# Fitting an antibody to a cupin surface

A surface that mixes lysines, acidic residues and nonpolar side chains poses a chemical problem. A charge that attracts one residue may repel its neighbour, and covering a greasy patch may cut nearby polar groups off from water. The target here, a cupin domain protein from Planctomycetia, presents such a surface to an antibody Fv. Every structure and every effect on binding below is computed by prediction rather than measured.

Target sequence: MAINHAPPAEIIHLQPLGAQIGSLKTHTLFKTDVMEAIRLVLPAGKQIAEHKAPGEITVQCLEGCVKFSVGETTHEMTAGDLLYLEAAQPHAVEALTDSSVLVTLILNKTH

Starting antibody: VH: QVQLVQSGAEVKKPGASVKVSCKAFGYTFTSSSIHWVRQAPGQGLEWVGWIRPDNGDTNYAQKFQGRVTMTRDTSISTAYMELSRLRSDDTAVYYCAAATSGWQALDIWGQGTMVTVSS VL: DIQMTQSPSSVSASVGDRVTIACRASESILLGLNWYQQRPGKAPQLLIYAAFILESGVPSRFSGSGSGTDFTLTINSLQPEDFATYYCQQGVNGRSTFGGGTKLEIK

In silico complex, binder last:
Amino acid sequence: MAINHAPPAEIIHLQPLGAQIGSLKTHTLFKTDVMEAIRLVLPAGKQIAEHKAPGEITVQCLEGCVKFSVGETTHEMTAGDLLYLEAAQPHAVEALTDSSVLVTLILNKTH
Amino acid sequence: QVQLVQSGAEVKKPGASVKVSCKAFGYTFTSSSIHWVRQAPGQGLEWVGWIRPDNGDTNYAQKFQGRVTMTRDTSISTAYMELSRLRSDDTAVYYCAAATSGWQALDIWGQGTMVTVSS
Amino acid sequence: DIQMTQSPSSVSASVGDRVTIACRASESILLGLNWYQQRPGKAPQLLIYAAFILESGVPSRFSGSGSGTDFTLTINSLQPEDFATYYCQQGVNGRSTFGGGTKLEIK
């Protein structure tokens, strides 16, 4: 069932997905003892309801435009924009156009 | 490769105890909790509990409190589950599984250990 | 503990069909819902975590949706290898609970 995660020291290609956003799904890129990387694949109008990440995250828009909400603040992110959040900060995401986003999670699995 | 390998099948009489082992390969054993999940023949999955290998802390499902003990030996990357005062309805496959994702998902599973309790 | 109610308990479908399996939590778990596939005689395997994230190697015909209490696993264009039992699971409060399972039989 599962395909191996990307091995260390090998390139992960994160060029825009373009039309593939309609057919691909949000998926894991790699996991280590201390990190997890996920590519969000968000067709226009897709929403990720408010939630909390289990560690600190970086959020980098790779293509398209997303509305990223933290508390009462809403950010509009386009390709190349990056932000980070502390663990357990509630946030939500809405794709305004077909978008993909790199999320990198820093883990403290022992706690 | 990343895997969990469990000890072999056990046949026990009611009232006895069983101890199942789960050895980790290919990842840092102390970085992730080890869960135990059982499945009686033809039935669904039932969570037994977890152990944190780094410090030995445990959390057991209410149903098993007082009958289950989870331990580990970090020098050999091995977790153990011991279930005492066995009954015929403890007959099940016992799985260990690791939650290596930060989302508490069980992403690595052992092959299972059949424990049969019969008189 | 948080109870997980899964429906239907079984479903029969043909190759190429779209199948939807539901899971309901007794209280909000936000996105803390995971899905597993178990083939006969095998250990469960993680399919989807955090309600919608595909584990590595899982085909895009699988998808998850929902938040709060109501969650759905969808298989688009069912394949013969998708014959299995599917379980939902939560672990958000440090104690895990599983749904009762849905057996998918392919006609």

Residues are numbered sequentially along each chain, without an antibody numbering scheme. Each step makes substitutions in the template, the best design so far, and is compared with it. Only an improvement replaces the template.

## CDR-H3 and its surroundings

Heavy-chain T100, in CDR-H3, hydrogen bonds through its backbone to target K109. What happens when T100E puts a negative charge here?

Predicted affinity decreases sharply. The glutamate lies against target K31 and forms a salt bridge with it, but also comes close to target E36. Elsewhere, light-chain L54 loses its contact with target H27 and its backbone hydrogen bond to target T28. Repulsion between the acids and the disturbed light-chain contacts probably outweigh the new salt bridge.

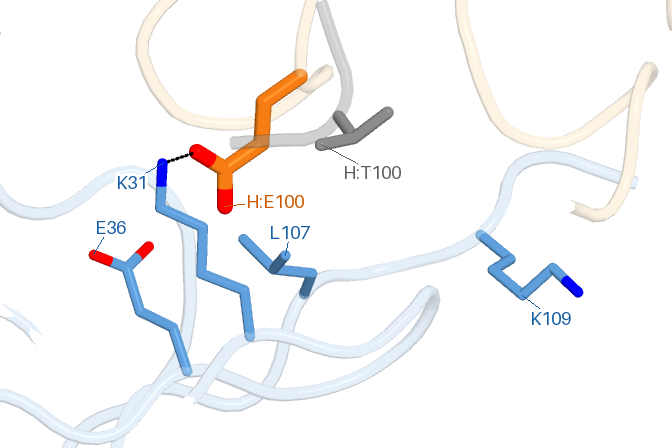
Heavy-chain T100E, with the old side chain in gray, the new one in orange, and target K31, E36, L107 and K109 in blue. Each close-up shows one of several predicted models, with close polar atoms joined by dashes; a bond that most other predictions lack is treated as absent in the text.

Heavy-chain D107, in CDR-H3, forms a salt bridge with target K31. Light-chain Y49, in the framework, rests against target T28, K31 and E36 and hydrogen bonds to T28 and E36. How does the combination D107Q/Y49T fare?

There is a large decrease in predicted affinity, and the antibody can no longer be placed reliably on the target. Glutamine lacks the charge for a salt bridge, and threonine lacks tyrosine's reach and broad ring. Either loss could be responsible, and this step cannot separate them.

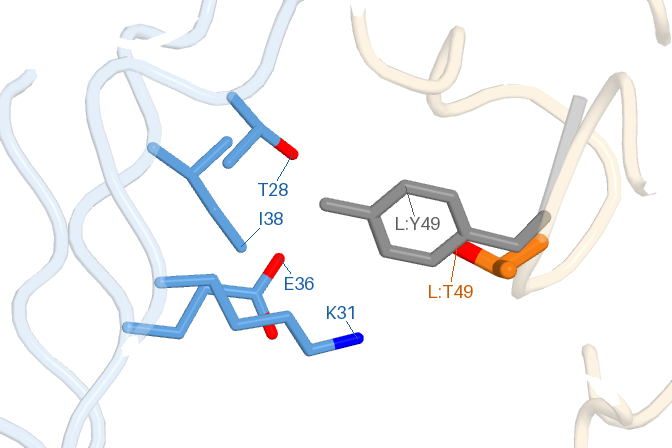
Light-chain Y49T beside target T28, K31, E36 and I38.

Heavy-chain S32, in CDR-H1, only grazes target K109, while heavy-chain W103, in CDR-H3, hydrogen bonds to target E36 and lies against P54 and L105. What does S32W/W103Y do?

Predicted affinity decreases. The new tryptophan makes only glancing contact with target T32 and D33. The tyrosine still meets target P54, but the contact with L105 and the bond to E36 are gone. A smaller ring may be unable to serve both nonpolar and polar partners, although either substitution could contribute to the decline.

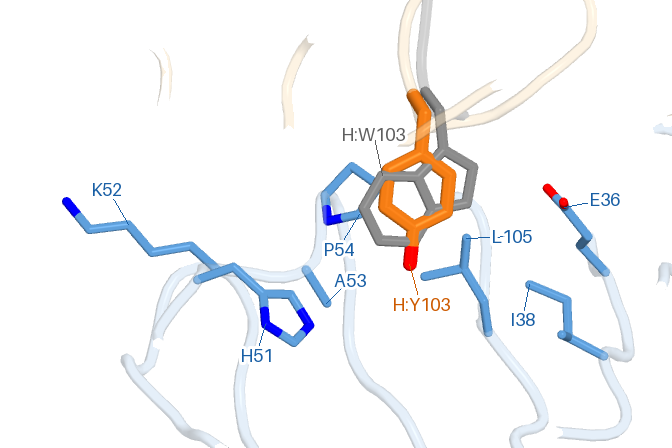
Heavy-chain W103Y among target residues including E36, A53, P54 and L105.

Heavy-chain S101, also in CDR-H3, brushes target E36. What is the effect of enlarging it with S101Y?

The substitution greatly decreases predicted affinity, and no dependable binding arrangement emerges. There are thus no new contacts to interpret, but a ring may simply be too large for the space near target E36. Light contact does not necessarily mean spare room.

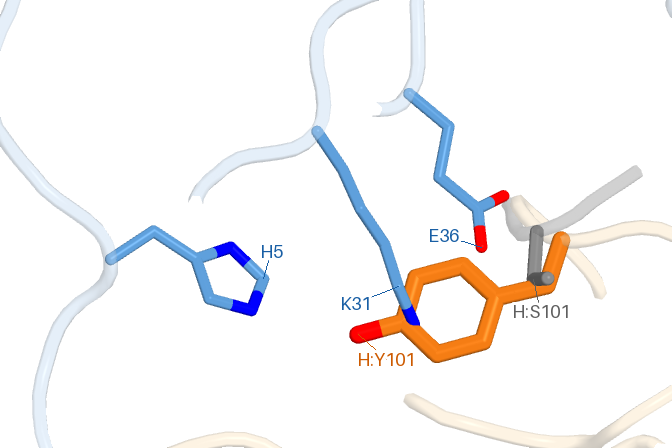
Heavy-chain S101Y, overlaid on the template's pose, with target H5, K31 and E36.

Heavy-chain S31, in CDR-H1, touches and hydrogen bonds to target D33, and heavy-chain T100 has its backbone bond to target K109. How does the design respond to S31Q/T100K?

Predicted affinity increases, and both substitutions enter the template. The glutamine rests against target D33 without the serine's hydrogen bond, while the lysine lightly touches target K31, T32, D33 and L107. Light-chain S60 also gains a hydrogen bond to the backbone of target S23. These contacts do not clearly explain the gain. A positive charge near target D33 may help, but this step alone cannot credit either substitution.

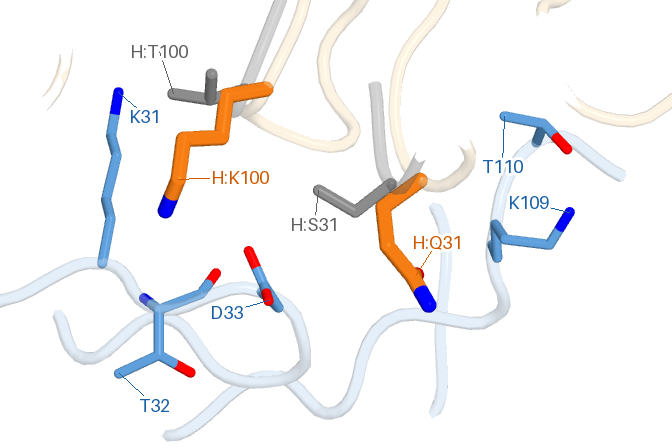
Heavy-chain S31Q/T100K with target K31, T32, D33, K109 and T110.

## The light-chain aromatic residues

In the new template, light-chain Y49 lies against target K31 and E36 and hydrogen bonds to E36. What follows from Y49R?

Predicted affinity decreases steeply, leaving the antibody's placement uncertain. Arginine could in principle pair with target E36, but it would also bring positive charge close to target K31. A neutral ring with a hydroxyl probably suits this pair of opposite charges better.

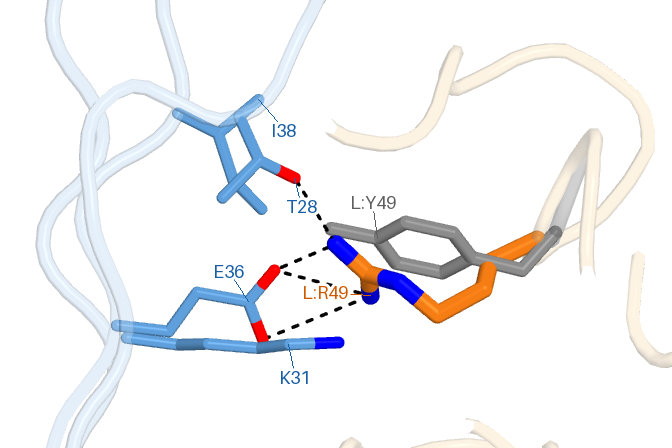
Light-chain Y49R near target T28, K31, E36 and I38.

Light-chain F52, in CDR-L2, sits against target T26, L40 and I48. What comes of adding a hydroxyl with F52Y?

Small as the change is, the decrease in predicted affinity is large, and the complex cannot be modelled with confidence. Target L40 and I48 have no side-chain groups that can hydrogen bond, so the hydroxyl may lose its water without compensation or crowd the patch.

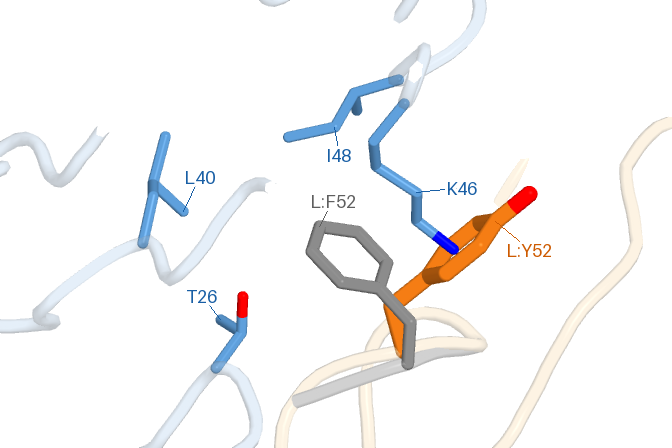
Light-chain F52Y, superimposed on the template's pose, with target T26, L40, K46 and I48.

Suppose the same light-chain ring, with its contacts to target T26, L40 and I48, gives way to a long, flexible side chain. How does F52K compare with the template?

Again predicted affinity decreases greatly, with no trustworthy arrangement of the partners. Lysine removes the flat ring and brings a charge to a mostly hydrophobic patch. Together, the tyrosine and lysine results suggest that this position favors a wholly nonpolar side chain.

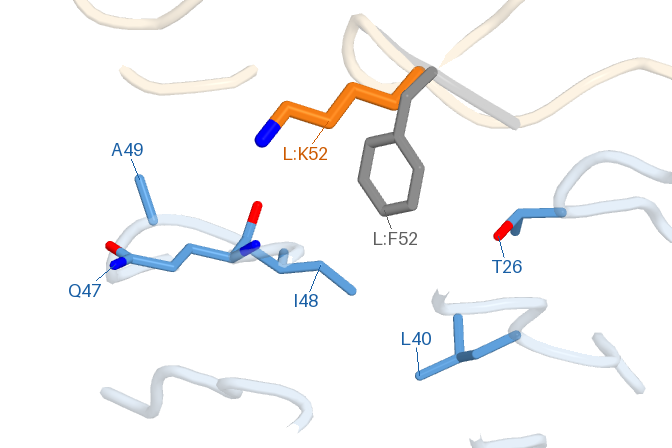
Light-chain F52K, overlaid on the template's pose, with target T26, L40, Q47, I48 and A49.

## The heavy-chain loops and neighbouring CDR-L1

Heavy-chain K100 makes only faint contact with target K31, T32, D33 and L107. What happens if K100T restores the original threonine while heavy-chain Q31 stays?

Predicted affinity decreases, so the template keeps its lysine. The threonine just reaches target L107, and light-chain L54 loses contact with target H27. This reversal isolates the lysine and shows that it contributes when Q31 is present, perhaps through attraction to target D33, which needs no tight packing.

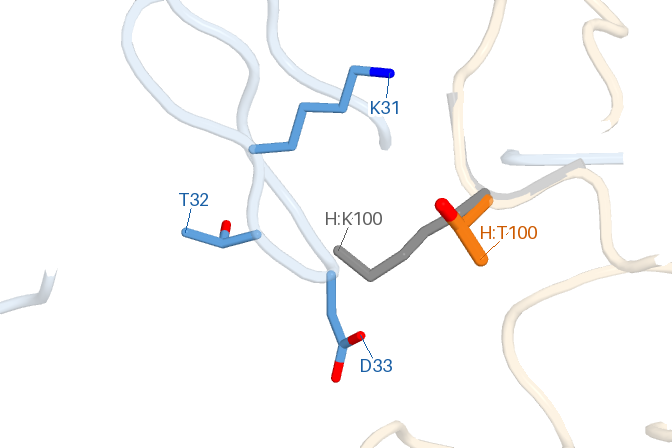
Heavy-chain K100T beside target K31, T32 and D33.

Heavy-chain R52, in CDR-H2, hydrogen bonds to target T110 in this template, and light-chain L31, in CDR-L1, leans on target H51. What is the result of R52L/L31Q?

A large decrease in predicted affinity follows, and the binding geometry becomes unreliable. Leucine cannot make arginine's side-chain hydrogen bond, and glutamine offers the histidine a more polar partner. Both are plausible costs, but neither is tested alone.

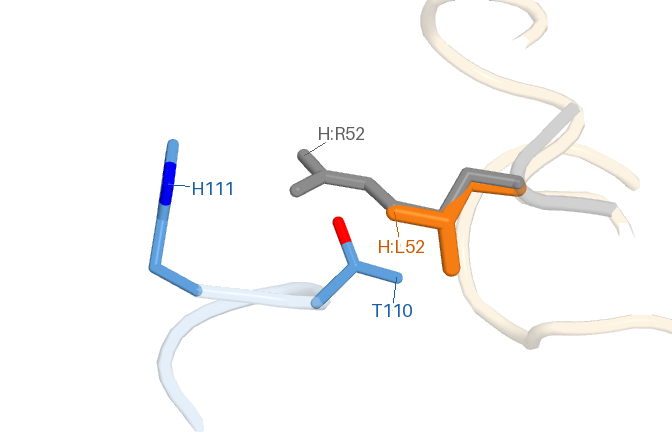
Heavy-chain R52L, superimposed on the template's pose, with target T110 and H111.

Heavy-chain D107 still forms its salt bridge with target K31. What does D107Q do on its own?

It strongly decreases predicted affinity. The glutamine merely skims target H5 and K31, and light-chain S60 loses its hydrogen bonds to target S23 and K25. A neutral amide apparently cannot stand in for the charged carboxylate. This substitution may therefore explain some of the earlier D107Q/Y49T result, though the effect of light-chain Y49T alone remains unknown.

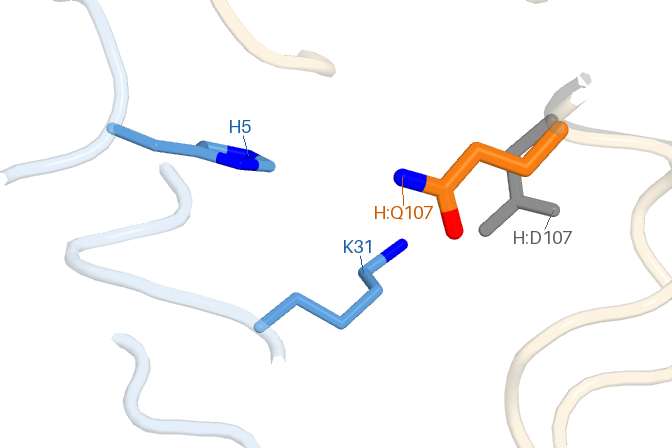
Heavy-chain D107Q with target H5 and K31.

Heavy-chain K100, loosely touching target K31, T32, D33 and L107, can also be exchanged for a branched hydrocarbon. Which way does K100I move the prediction?

Predicted affinity decreases. The isoleucine backbone and heavy-chain S32 both gain hydrogen bonds to target K109, while light-chain S60 loses its bond to target S23. Added hydrogen bonds evidently do not guarantee a better prediction. Lysine outperforms threonine and isoleucine here, and glutamate does far worse than threonine, a pattern consistent with a preference for positive charge.

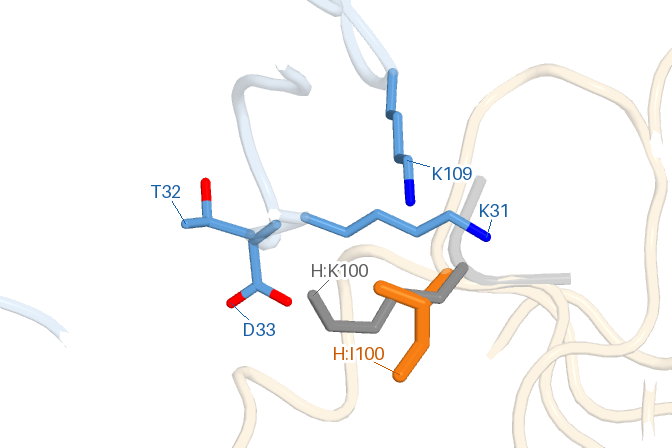
Heavy-chain K100I near target K31, T32, D33 and K109.

Heavy-chain G102, in CDR-H3, is in slight contact with target P54 and L107, and heavy-chain D107 pairs with target K31. How does G102Y/D107G turn out?

Predicted affinity decreases by a wide margin, and no convincing complex is obtained. Removing the aspartate eliminates its salt bridge, while tyrosine may overfill the glycine's place. Moving a glycine could also reshape the loop. The share of each substitution cannot be told from this pair.

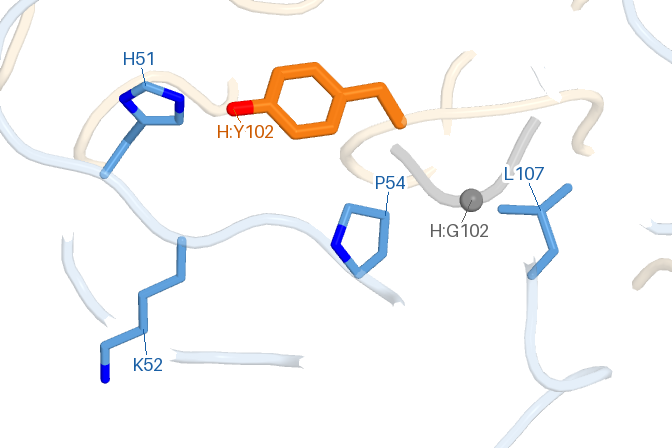
Heavy-chain G102Y, overlaid on the template's pose, with target H51, K52, P54 and L107.

What if only heavy-chain G102 changes, with G102V placing a modest nonpolar side chain where glycine grazes target P54 and L107?

Here too the decrease in predicted affinity is large. The valine does settle against target P54, so the contacts do not explain the result. Glycine may allow a backbone conformation or a close approach that larger residues prevent, which would also fit the tyrosine variant.

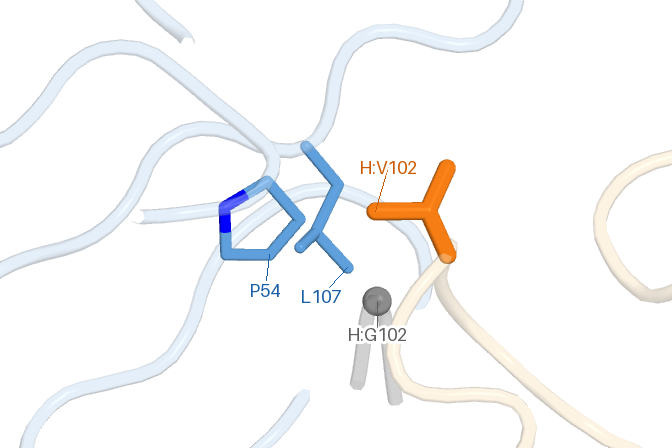
Heavy-chain G102V beside target P54 and L107.

Heavy-chain Q31, in CDR-H1, rests against target D33. What effect does Q31R have?

Predicted affinity increases, and the arginine joins the template. It keeps the contact with target D33 and hydrogen bonds to the backbones of target D33 and L107, although light-chain S60 loses its bond to target S23. Arginine's reach and multiple donor groups probably let it bridge these target loops, and its charge may suit the nearby aspartate.

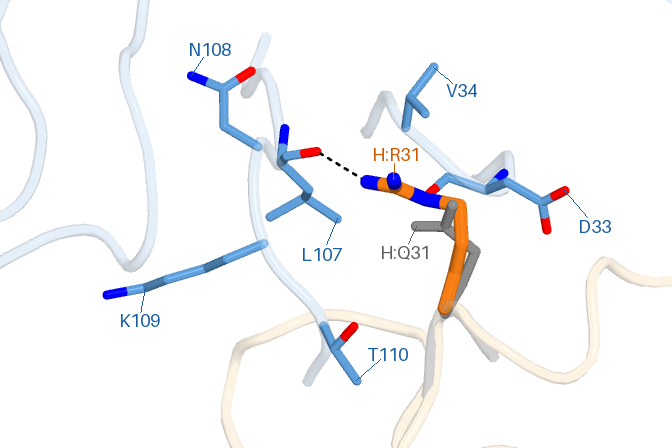
Heavy-chain Q31R with target D33, V34, L107, N108, K109 and T110.

## The whole interface

The best design overall carries heavy-chain S31R/T100K and an unchanged light chain. Its predicted affinity is much higher than that of the starting antibody, and its interface is modelled with moderate confidence.

Final antibody: VH: QVQLVQSGAEVKKPGASVKVSCKAFGYTFTRSSIHWVRQAPGQGLEWVGWIRPDNGDTNYAQKFQGRVTMTRDTSISTAYMELSRLRSDDTAVYYCAAAKSGWQALDIWGQGTMVTVSS VL: DIQMTQSPSSVSASVGDRVTIACRASESILLGLNWYQQRPGKAPQLLIYAAFILESGVPSRFSGSGSGTDFTLTINSLQPEDFATYYCQQGVNGRSTFGGGTKLEIK

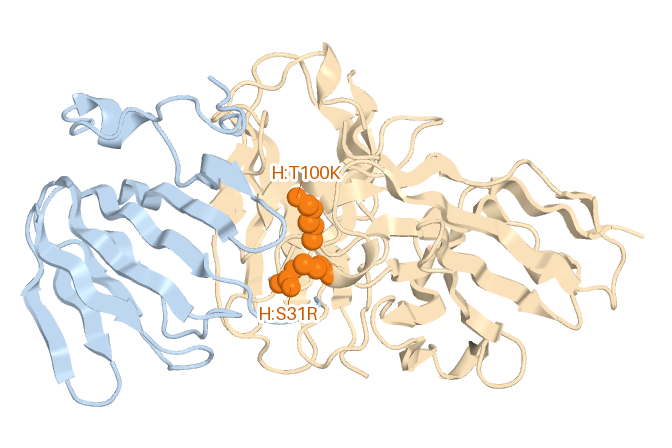
The final complex, with the target in pale blue, the antibody in pale orange, and the heavy-chain S31R/T100K side chains as orange spheres.

## What this target wants from a binder

The predictions favor long, positively charged side chains near target D33: arginine at heavy-chain 31, where it reaches backbone groups, and lysine at heavy-chain 100. Target K31 calls for negative charge, supplied by heavy-chain D107 and light-chain E55, although the latter is untested by substitution.

Neutral aromatic residues that can donate a hydrogen bond, light-chain Y49 and heavy-chain W103, appear to suit target E36 and its surroundings. The patch at target L40 and I48 favors the nonpolar ring of light-chain F52. Next to it, light-chain I53 adds packing and L54 pairs its backbone with target T26 and T28, contacts that are modelled but not directly tested.

The predictions argue for keeping heavy-chain S101 small and G102 as glycine. They disfavor an acid at heavy-chain 100, loss of the charge at heavy-chain 107, arginine at light-chain 49, and a hydroxyl or charge at light-chain 52.